Client: The target is a DUF4031 domain-containing protein: MTVYVDDMYRTAMGRFRHMKMSHMIADSTDELLAMADRIGLKRKWLQKAGTADEHFDIGMGLRAKAVAAGAVEITMRELQRRCAARRSATTHEQSN

The starting binder is: MKPYKFYEEFFRRNPDALEKYINFLKSNGETGITEDNIIFYSLEFMEFAAQMGLWDAVESMPDEDEEDFEEMTDEDREEYNF

In silico complex, binder last:
């Protein structure tokens, strides 16, 4: 099981009012939802469910909880690379 | 609406990129894209930056250096749809 959180919070991209946001993704939907349950994030906030860009937006508190629960810290650049790789895999499956 | 100044400054520094970005979003099936809602497409922006070779420009933007922050609430998520 691997869940990833990026570092968007470091830049103005992640700044929203007084919050600093990052993205959270996982290798599968089940892993992502299990982490959300574990850190107290309601599943209803899942964005882009069922797509390669499936993710949660998380603030600094939830991000810290995810890391404490085993999420791997990555950069925005690496998070985008993982989403793009998933998109290529999804497109291949759909063409069958 | 000014909660997300990154995009305003980025496209001020890179004015030729804005039209390309709006067209990129449209080609991915995103409709109704305006300057007011562009802030909710951060993952799409990251993909655009990768495809256009703009990661260096993105990474040159100033870091946020604020010591205080608030946690996201359910009310925030409902109000801003994230």
């Amino acid at each position: 099981m691997t869940v990833y959180v990026d570092d968007m919070y470091r830049t103005a991209m992640g700044r929203f009012r007084h919050m600093k946001m990052s993205h959270m993704i996982a290798d599968s939907t089940d892993e992502l939802l299990a982490m959300a349950d574990r850190i107290g994030l309601k599943r209803k906030w899942l964005q882009k469910a069922g797509t390669a860009d499936e993710h949660f937006d998380i603030g600094m508190g939830l991000r810290a909880k995810a890391v404490a629960a085993g999420a791997v810290e990555i950069t925005m650049r690496e998070l985008q690379r993982r989403c793009a790789a998933r998109r290529s895999a999804t497109t291949h499956e759909q063409s069958n | 609406m000014k909660p997300y100044k990154f995009y305003e400054e980025f496209f001020r520094r890179n004015p030729d990129a804005l039209e390309k970005y709006i067209n990129f979003l449209k080609s991915n099936g995103e409709t109704g894209i305006t300057e007011d809602n562009i802030i909710f497409y951060s993952l799409e922006f990251m993909e655009f930056a990768a495809q256009m070779g703009l990661w260096d420009a993105v990474e040159s933007m100033p870091d946020e250096d604020e010591e205080d922050f608030e946690e996201m609430t359910d009310e925030d998520r409902e109000e801003y749809n994230f």

Consultant: All structures and binding outcomes here are computational estimates, and none has been measured.

Client: What happens to binding if we go with P3G+E66Q?

Consultant: It is predicted to improve. Binder Pro3 rests on target Phe16, whereas glycine makes a backbone hydrogen bond with target Arg15, plausibly because it is flexible and has the amide hydrogen proline lacks. Gln66 gives up the glutamate's contacts with target Arg15 and Lys20, and binder Phe69 moves against both. Either mutation could be responsible, and both enter the parent sequence, our best design so far.

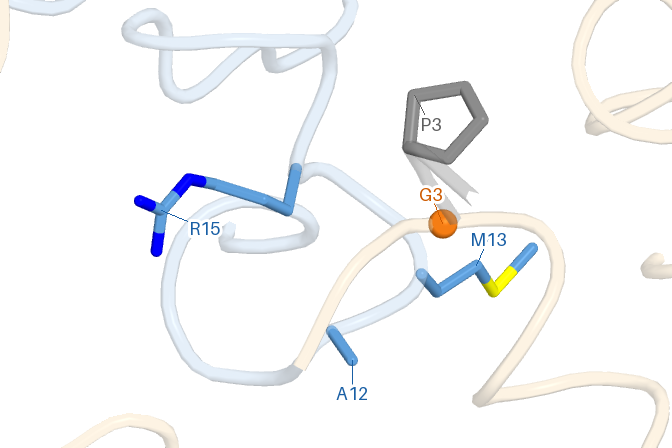
P3G near target Ala12, Met13 and Arg15, with the old binder overlaid on the new pose; old side chains are gray, new ones orange and target residues blue. The close-ups each come from a single predicted structure, whose polar contacts are dashed; a bond that most other predictions lack is treated as absent in the text.

Client: Suppose M46L+W55M were introduced. What would happen?

Consultant: Predicted binding would weaken, so the parent sequence stays. Leu46 keeps the methionine's contacts with target Met13, Met76 and Gln80 but misses Leu79. Replacing binder Trp55 loses a contact with target Gln80. This largely nonpolar patch may be less well filled.

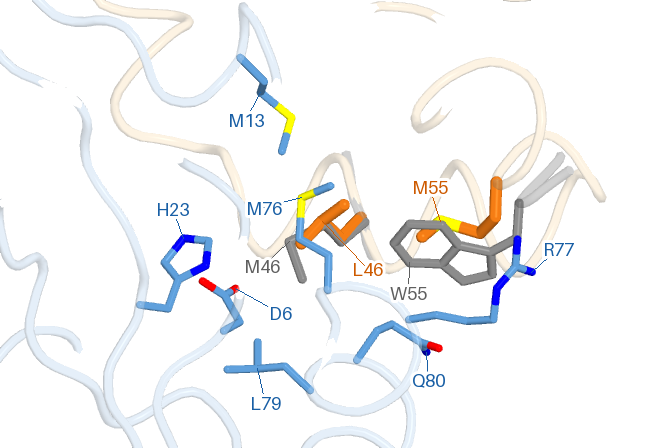
M46L+W55M with target Met13, Met76, Arg77, Leu79 and Gln80.

Client: Is the F6L+F82E variant worse than the parent sequence?

Consultant: Yes, far worse in the predictions. Binder Phe6 covers target Thr11, Ala12 and Met13, while leucine reaches only Ala12. Binder Phe82 lies against target Phe16, Met21 and Asp57, where glutamate finds no lasting contact. Losing two rings, and adding negative charge near an aspartate, could explain the drop.

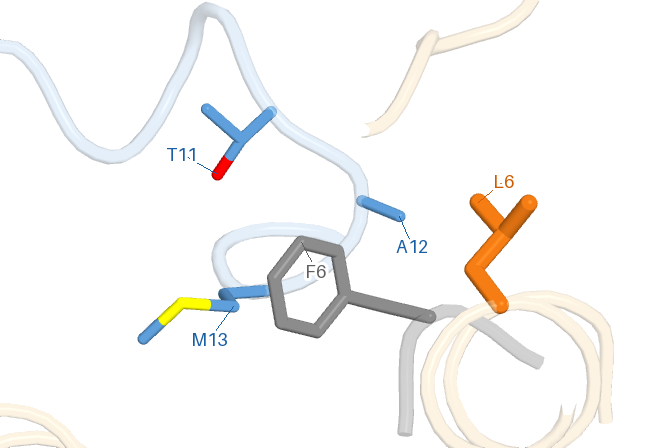
F6L beside target Thr11, Ala12 and Met13.

Client: Is binding impaired by K2L+M61V?

Consultant: Yes, it is predicted to be. Both original residues only graze the target. Leu2 settles against target Arg15 and Val61 makes no stable contact, while binder Glu64 loses its backbone hydrogen bond to target Arg10. The cost may come from disturbing the loop that carries positions 61 and 64.

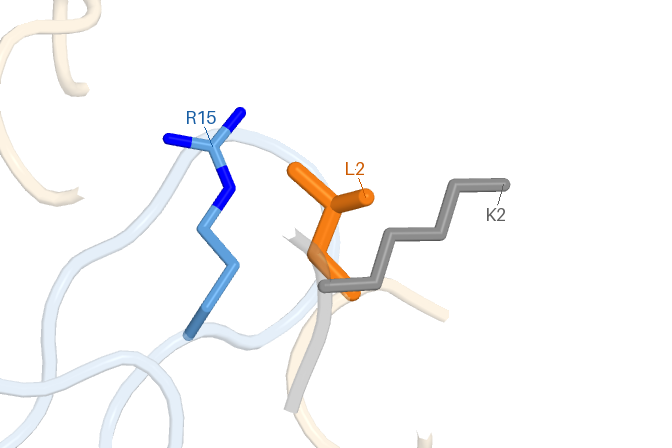
K2L next to target Arg15.

Client: Rate I39S+F69D as positive, negative or null for affinity.

Consultant: Negative, as predicted. Small, polar Ser39 loses the isoleucine's contact with target Phe16. Asp69 trades the ring's contacts with target Arg15, His18, Met19 and Lys20 for one with Met60. Both remove nonpolar surface, so either could be costly.

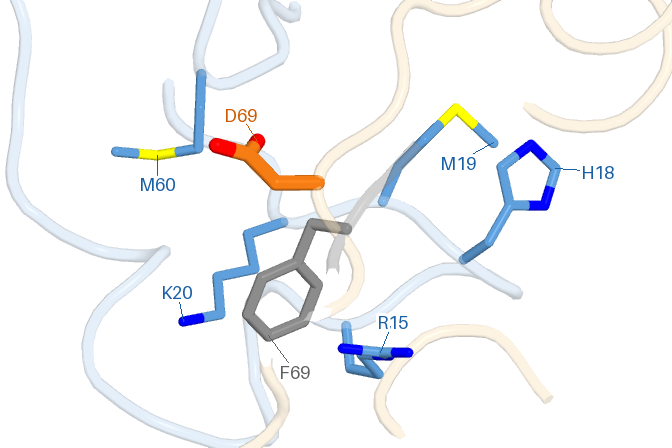
F69D among target Arg15, His18, Met19, Lys20 and Met60.

Client: What happens with M46L+E64R?

Consultant: Modelled binding gets weaker. Leu46 again falls short of target Leu79. Binder Glu64 has a salt bridge to target Arg15, a backbone bond to Arg10 and contacts with Thr11, Ala12 and Lys20, but arginine merely brushes Arg15. Positive charge probably suits this basic stretch poorly, though M46L may contribute.

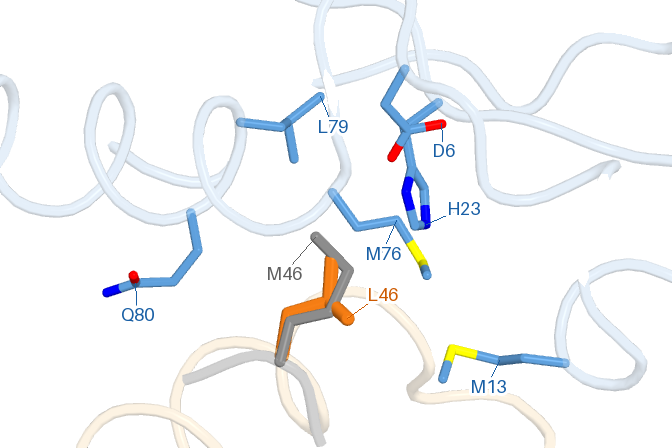
M46L with target Met13, His23, Met76, Leu79 and Gln80.

Client: Suppose we introduce L43M+R77Y. What then?

Consultant: Binding is expected to improve. Met43 keeps the leucine's contacts with target His23, Asp53 and His55, and its longer chain also reaches Leu79. Like the arginine, Tyr77 lies against target Trp45 and hydrogen bonds to the Asp57 backbone, but it adds packing with Leu41 and Asp57. Both seem to fill their sites better, and both join the parent sequence. Binder Phe69 meanwhile shifts back to target Met60.

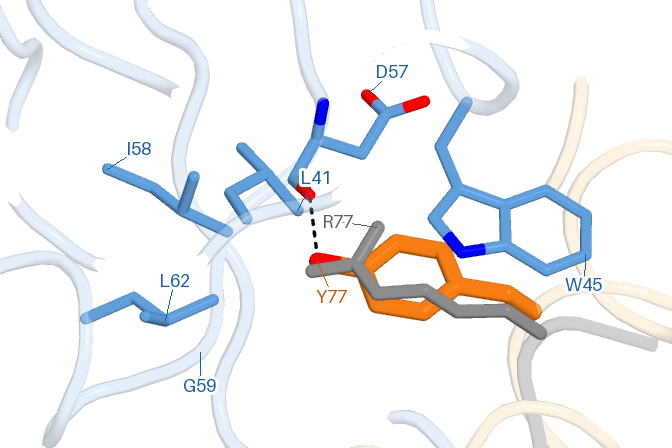
R77Y with target Leu41, Trp45 and Asp57.

Client: Is M43Q+M46H worse than that new parent sequence?

Consultant: No, they're predicted to be comparable, and we keep the methionines. Both replacements lose target His23 and Leu79, but Gln43 hydrogen bonds to target Lys48, His55 and the Asp53 backbone. His46 still meets target Met13, Met76 and Gln80. Polar bonds may offset the lost packing, and touching Leu79 appears dispensable.

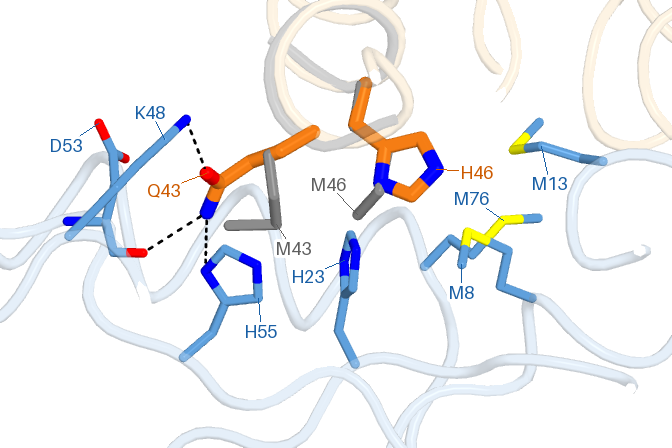
M43Q+M46H with target Met13, His23, Lys48, Asp53, His55 and Met76.

Client: Does M1P+F69D impair binding?

Consultant: No, computed binding is preserved, with no gain to carry forward. Binder position 1 hardly meets the target either way, and Asp69 just loosens the contact with target Met60. That hints at I39S as the earlier culprit, although Phe69 has more contacts to lose in that older parent sequence.

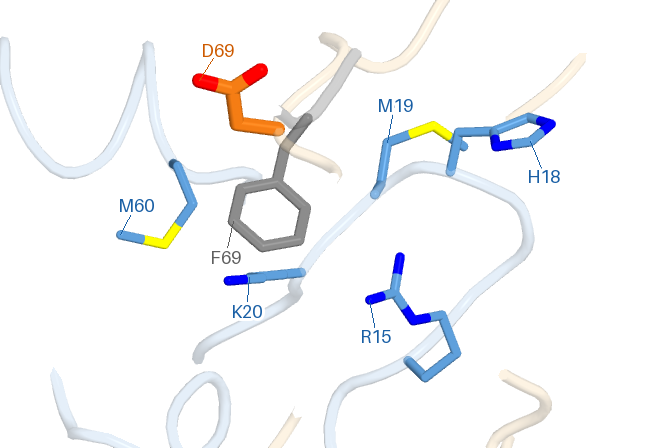
F69D near target His18 and Met60.

Client: How would you rate M1S+D68Y for affinity?

Consultant: Positive, according to the predictions. Binder Asp68 only skims target His18, whereas tyrosine packs against it, as an aromatic ring can with histidine. Ser1 loses the methionine's faint contacts with target Arg15 and Arg17. The tyrosine is the likelier cause, but it isn't tested alone, and the parent sequence takes both.

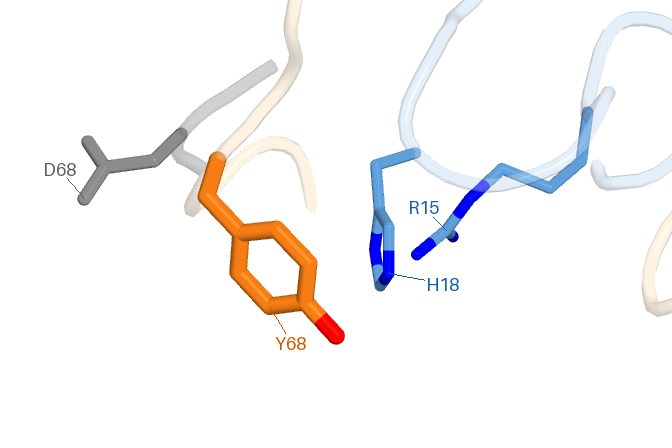
D68Y beside target Arg15 and His18.

Client: What happens if we go with K2R+P62E?

Consultant: Predicted binding gets much weaker. Binder Lys2 lies against target Arg15 despite their like charges, and arginine makes only glancing contact. Glu62, like the proline, stays at the fringe near target Thr11, but neighboring binder residues 61 and 63 form new backbone bonds to the target. Removing a rigid proline may rearrange the loop unfavorably.

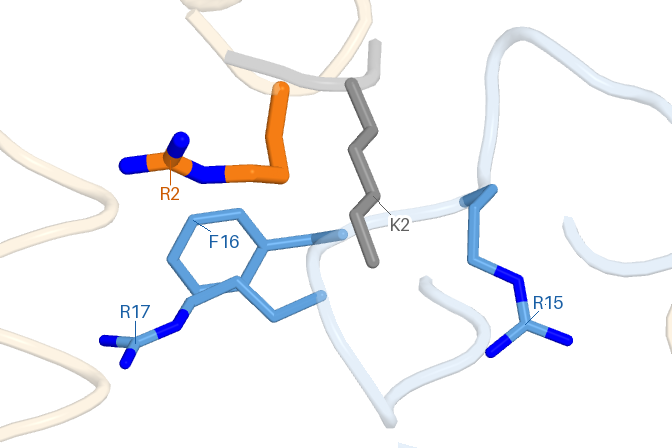
K2R near target Arg15, Phe16 and Arg17, with the old binder overlaid on the new pose.

Client: Suppose K2R came with F69Y instead?

Consultant: Little change is expected, so the parent sequence stands. Arg2 sits against target Arg15 as lysine does, and Tyr69 keeps the ring contact with target Met60. This points toward P62E as the trouble in the previous step.

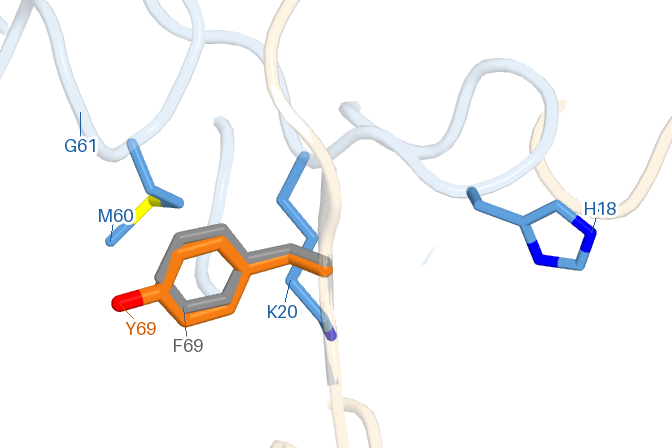
F69Y with target His18, Lys20, Met60 and Gly61.

Client: Is the K2R+D63A variant any worse?

Consultant: No, it's predicted to be comparable, and isn't adopted. Arg2 again mimics lysine. Ala63 gives up the aspartate's salt bridge with target Arg10, suggesting that this charge pair adds little.

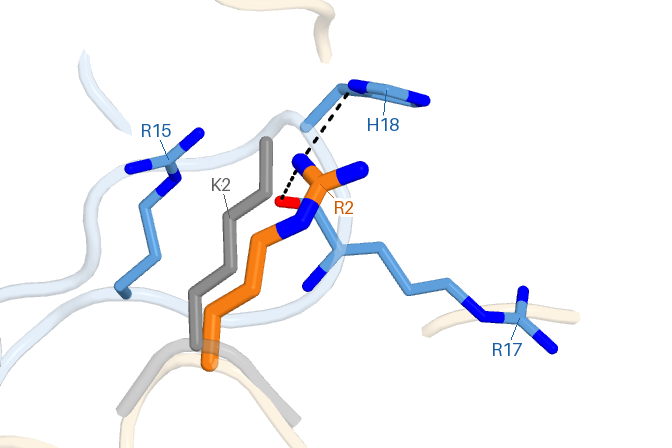
K2R with target Arg15, Arg17 and His18.

Client: Is binding impaired by M61I+D63A?

Consultant: Yes, in the predictions. Ala63 swaps target Arg10 for Ala12, and Ile61 loses the methionine's slight contact with target Thr11. Since D63A is tolerated alongside K2R, M61I is the stronger suspect. Isoleucine and valine both branch near the backbone and both appear here in weaker designs, so they may distort the loop.

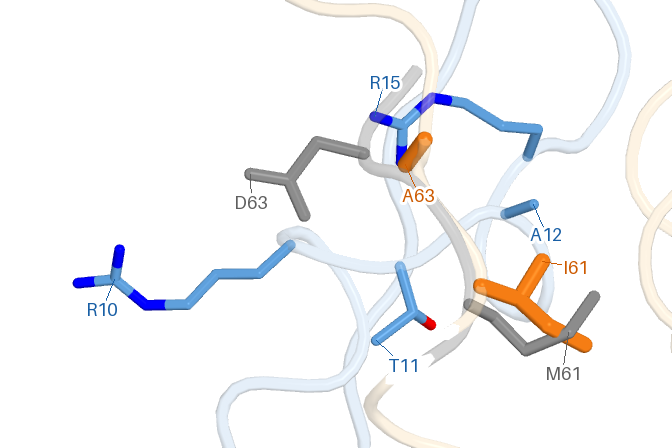
M61I+D63A near target Arg10, Thr11, Ala12 and Arg15, with the old binder overlaid on the new pose.

Client: Positive, negative or null for E59M+E78L?

Consultant: Negative for predicted affinity. Uncharged Met59 loses the glutamate's salt bridge to target Arg77, while Leu78 lies against target Trp45 just as glutamate does. The missing bridge is a plausible cause, though several binder contacts with target Met13 also vanish.

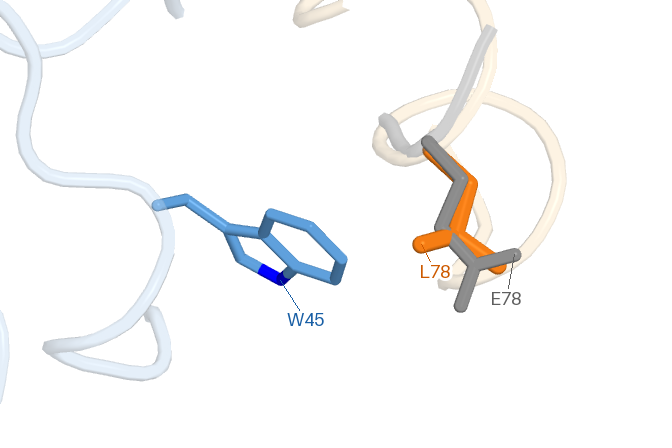
E78L against target Trp45.

Client: What happens with E59K+E64Y?

Consultant: Binding is predicted to be far weaker, and no reliable bound arrangement emerges, so the new contacts are unknown. The two binder glutamates pair with target Arg77, Arg15 and Lys20. Reversing one charge and removing the other presumably spoils that match.

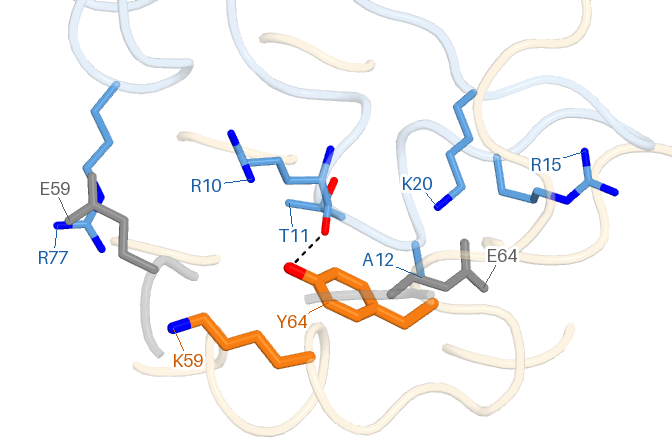
E59K+E64Y with target Arg10, Arg15, Lys20 and Arg77, in an uncertain pose.

Client: Suppose W55F+D56K were introduced?

Consultant: Computed binding would weaken sharply. Phe55 retains the tryptophan's contacts with target Met76, Arg77 and Gln80. Lys56 loses the aspartate's salt bridge to target Arg77, and the bridge from binder Glu59 goes too. Charge repulsion is a reasonable explanation, though the smaller ring may also matter.

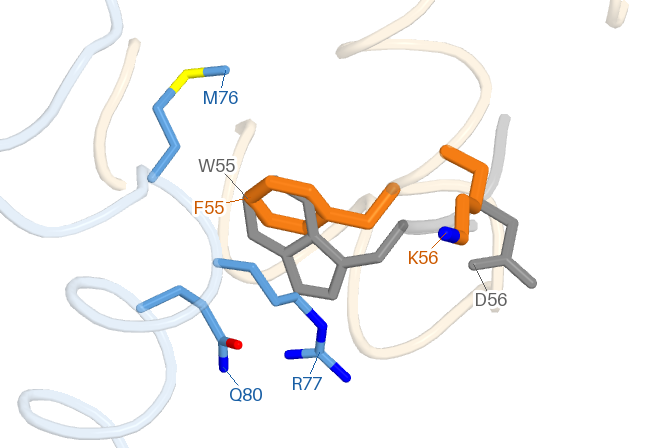
W55F+D56K with target Met76, Arg77 and Gln80.

Client: Is M43N+D74S worse than the parent sequence?

Consultant: Yes, it's predicted to be worse. Of the methionine's partners, Asn43 keeps only target His55, and it seems too short for glutamine's hydrogen bonds. Ser74 loses the aspartate's salt bridge to target Lys42 and most of its contact with Trp45. Either loss could account for the result.

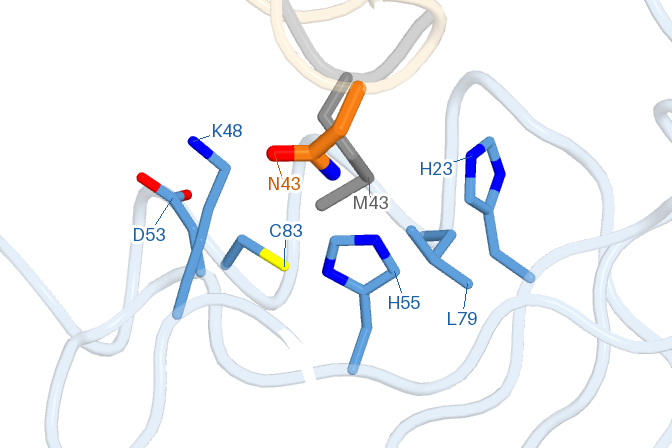
M43N with target His23, Lys48, Asp53, His55 and Leu79.

Client: Which design is best overall?

Consultant: The one carrying M1S+P3G+L43M+E66Q+D68Y+R77Y, with a confidently modelled interface and far better predicted binding than the start: SKGYKFYEEFFRRNPDALEKYINFLKSNGETGITEDNIIFYSMEFMEFAAQMGLWDAVESMPDEDQEYFEEMTDEDYEEYNF

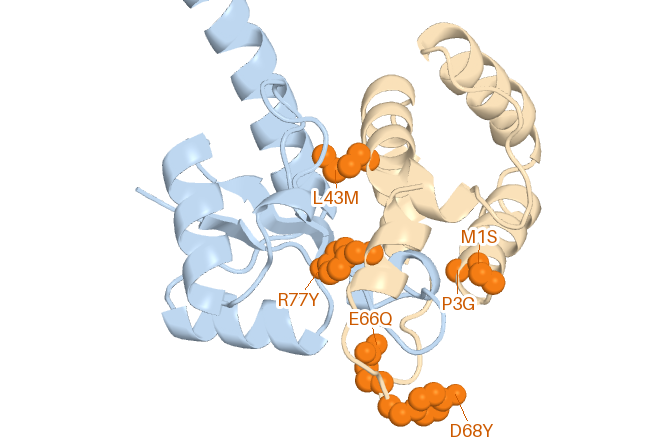
The final complex, with the target pale blue, the binder pale orange and side chains that differ from the start as orange spheres.

Client: So what does this target want from a binder?

Consultant: The predictions favor large nonpolar side chains on its hydrophobic patches: binder Phe6 by target Met13, Ile39 by Phe16, and Met46 and Trp55 by Met76 and Gln80. Binder position 43 seems to need length, with methionine or glutamine serving. Tyrosines are favored at binder position 77, against target Leu41 and Trp45, and at 68, against His18.

They also favor acids facing the target's basic residues: binder Asp56 and Glu59 at Arg77, Glu64 at Arg15 and Lys20, and Asp74 at Lys42. Binder positions 1, 63 and 69 look more forgiving. The predictions argue against positive charge at binder positions 56, 59 and 64, shrinking the hydrophobic anchors, valine or isoleucine at 61, and glutamate in place of Pro62. Every step pairs two mutations, so each single-position preference remains an inference.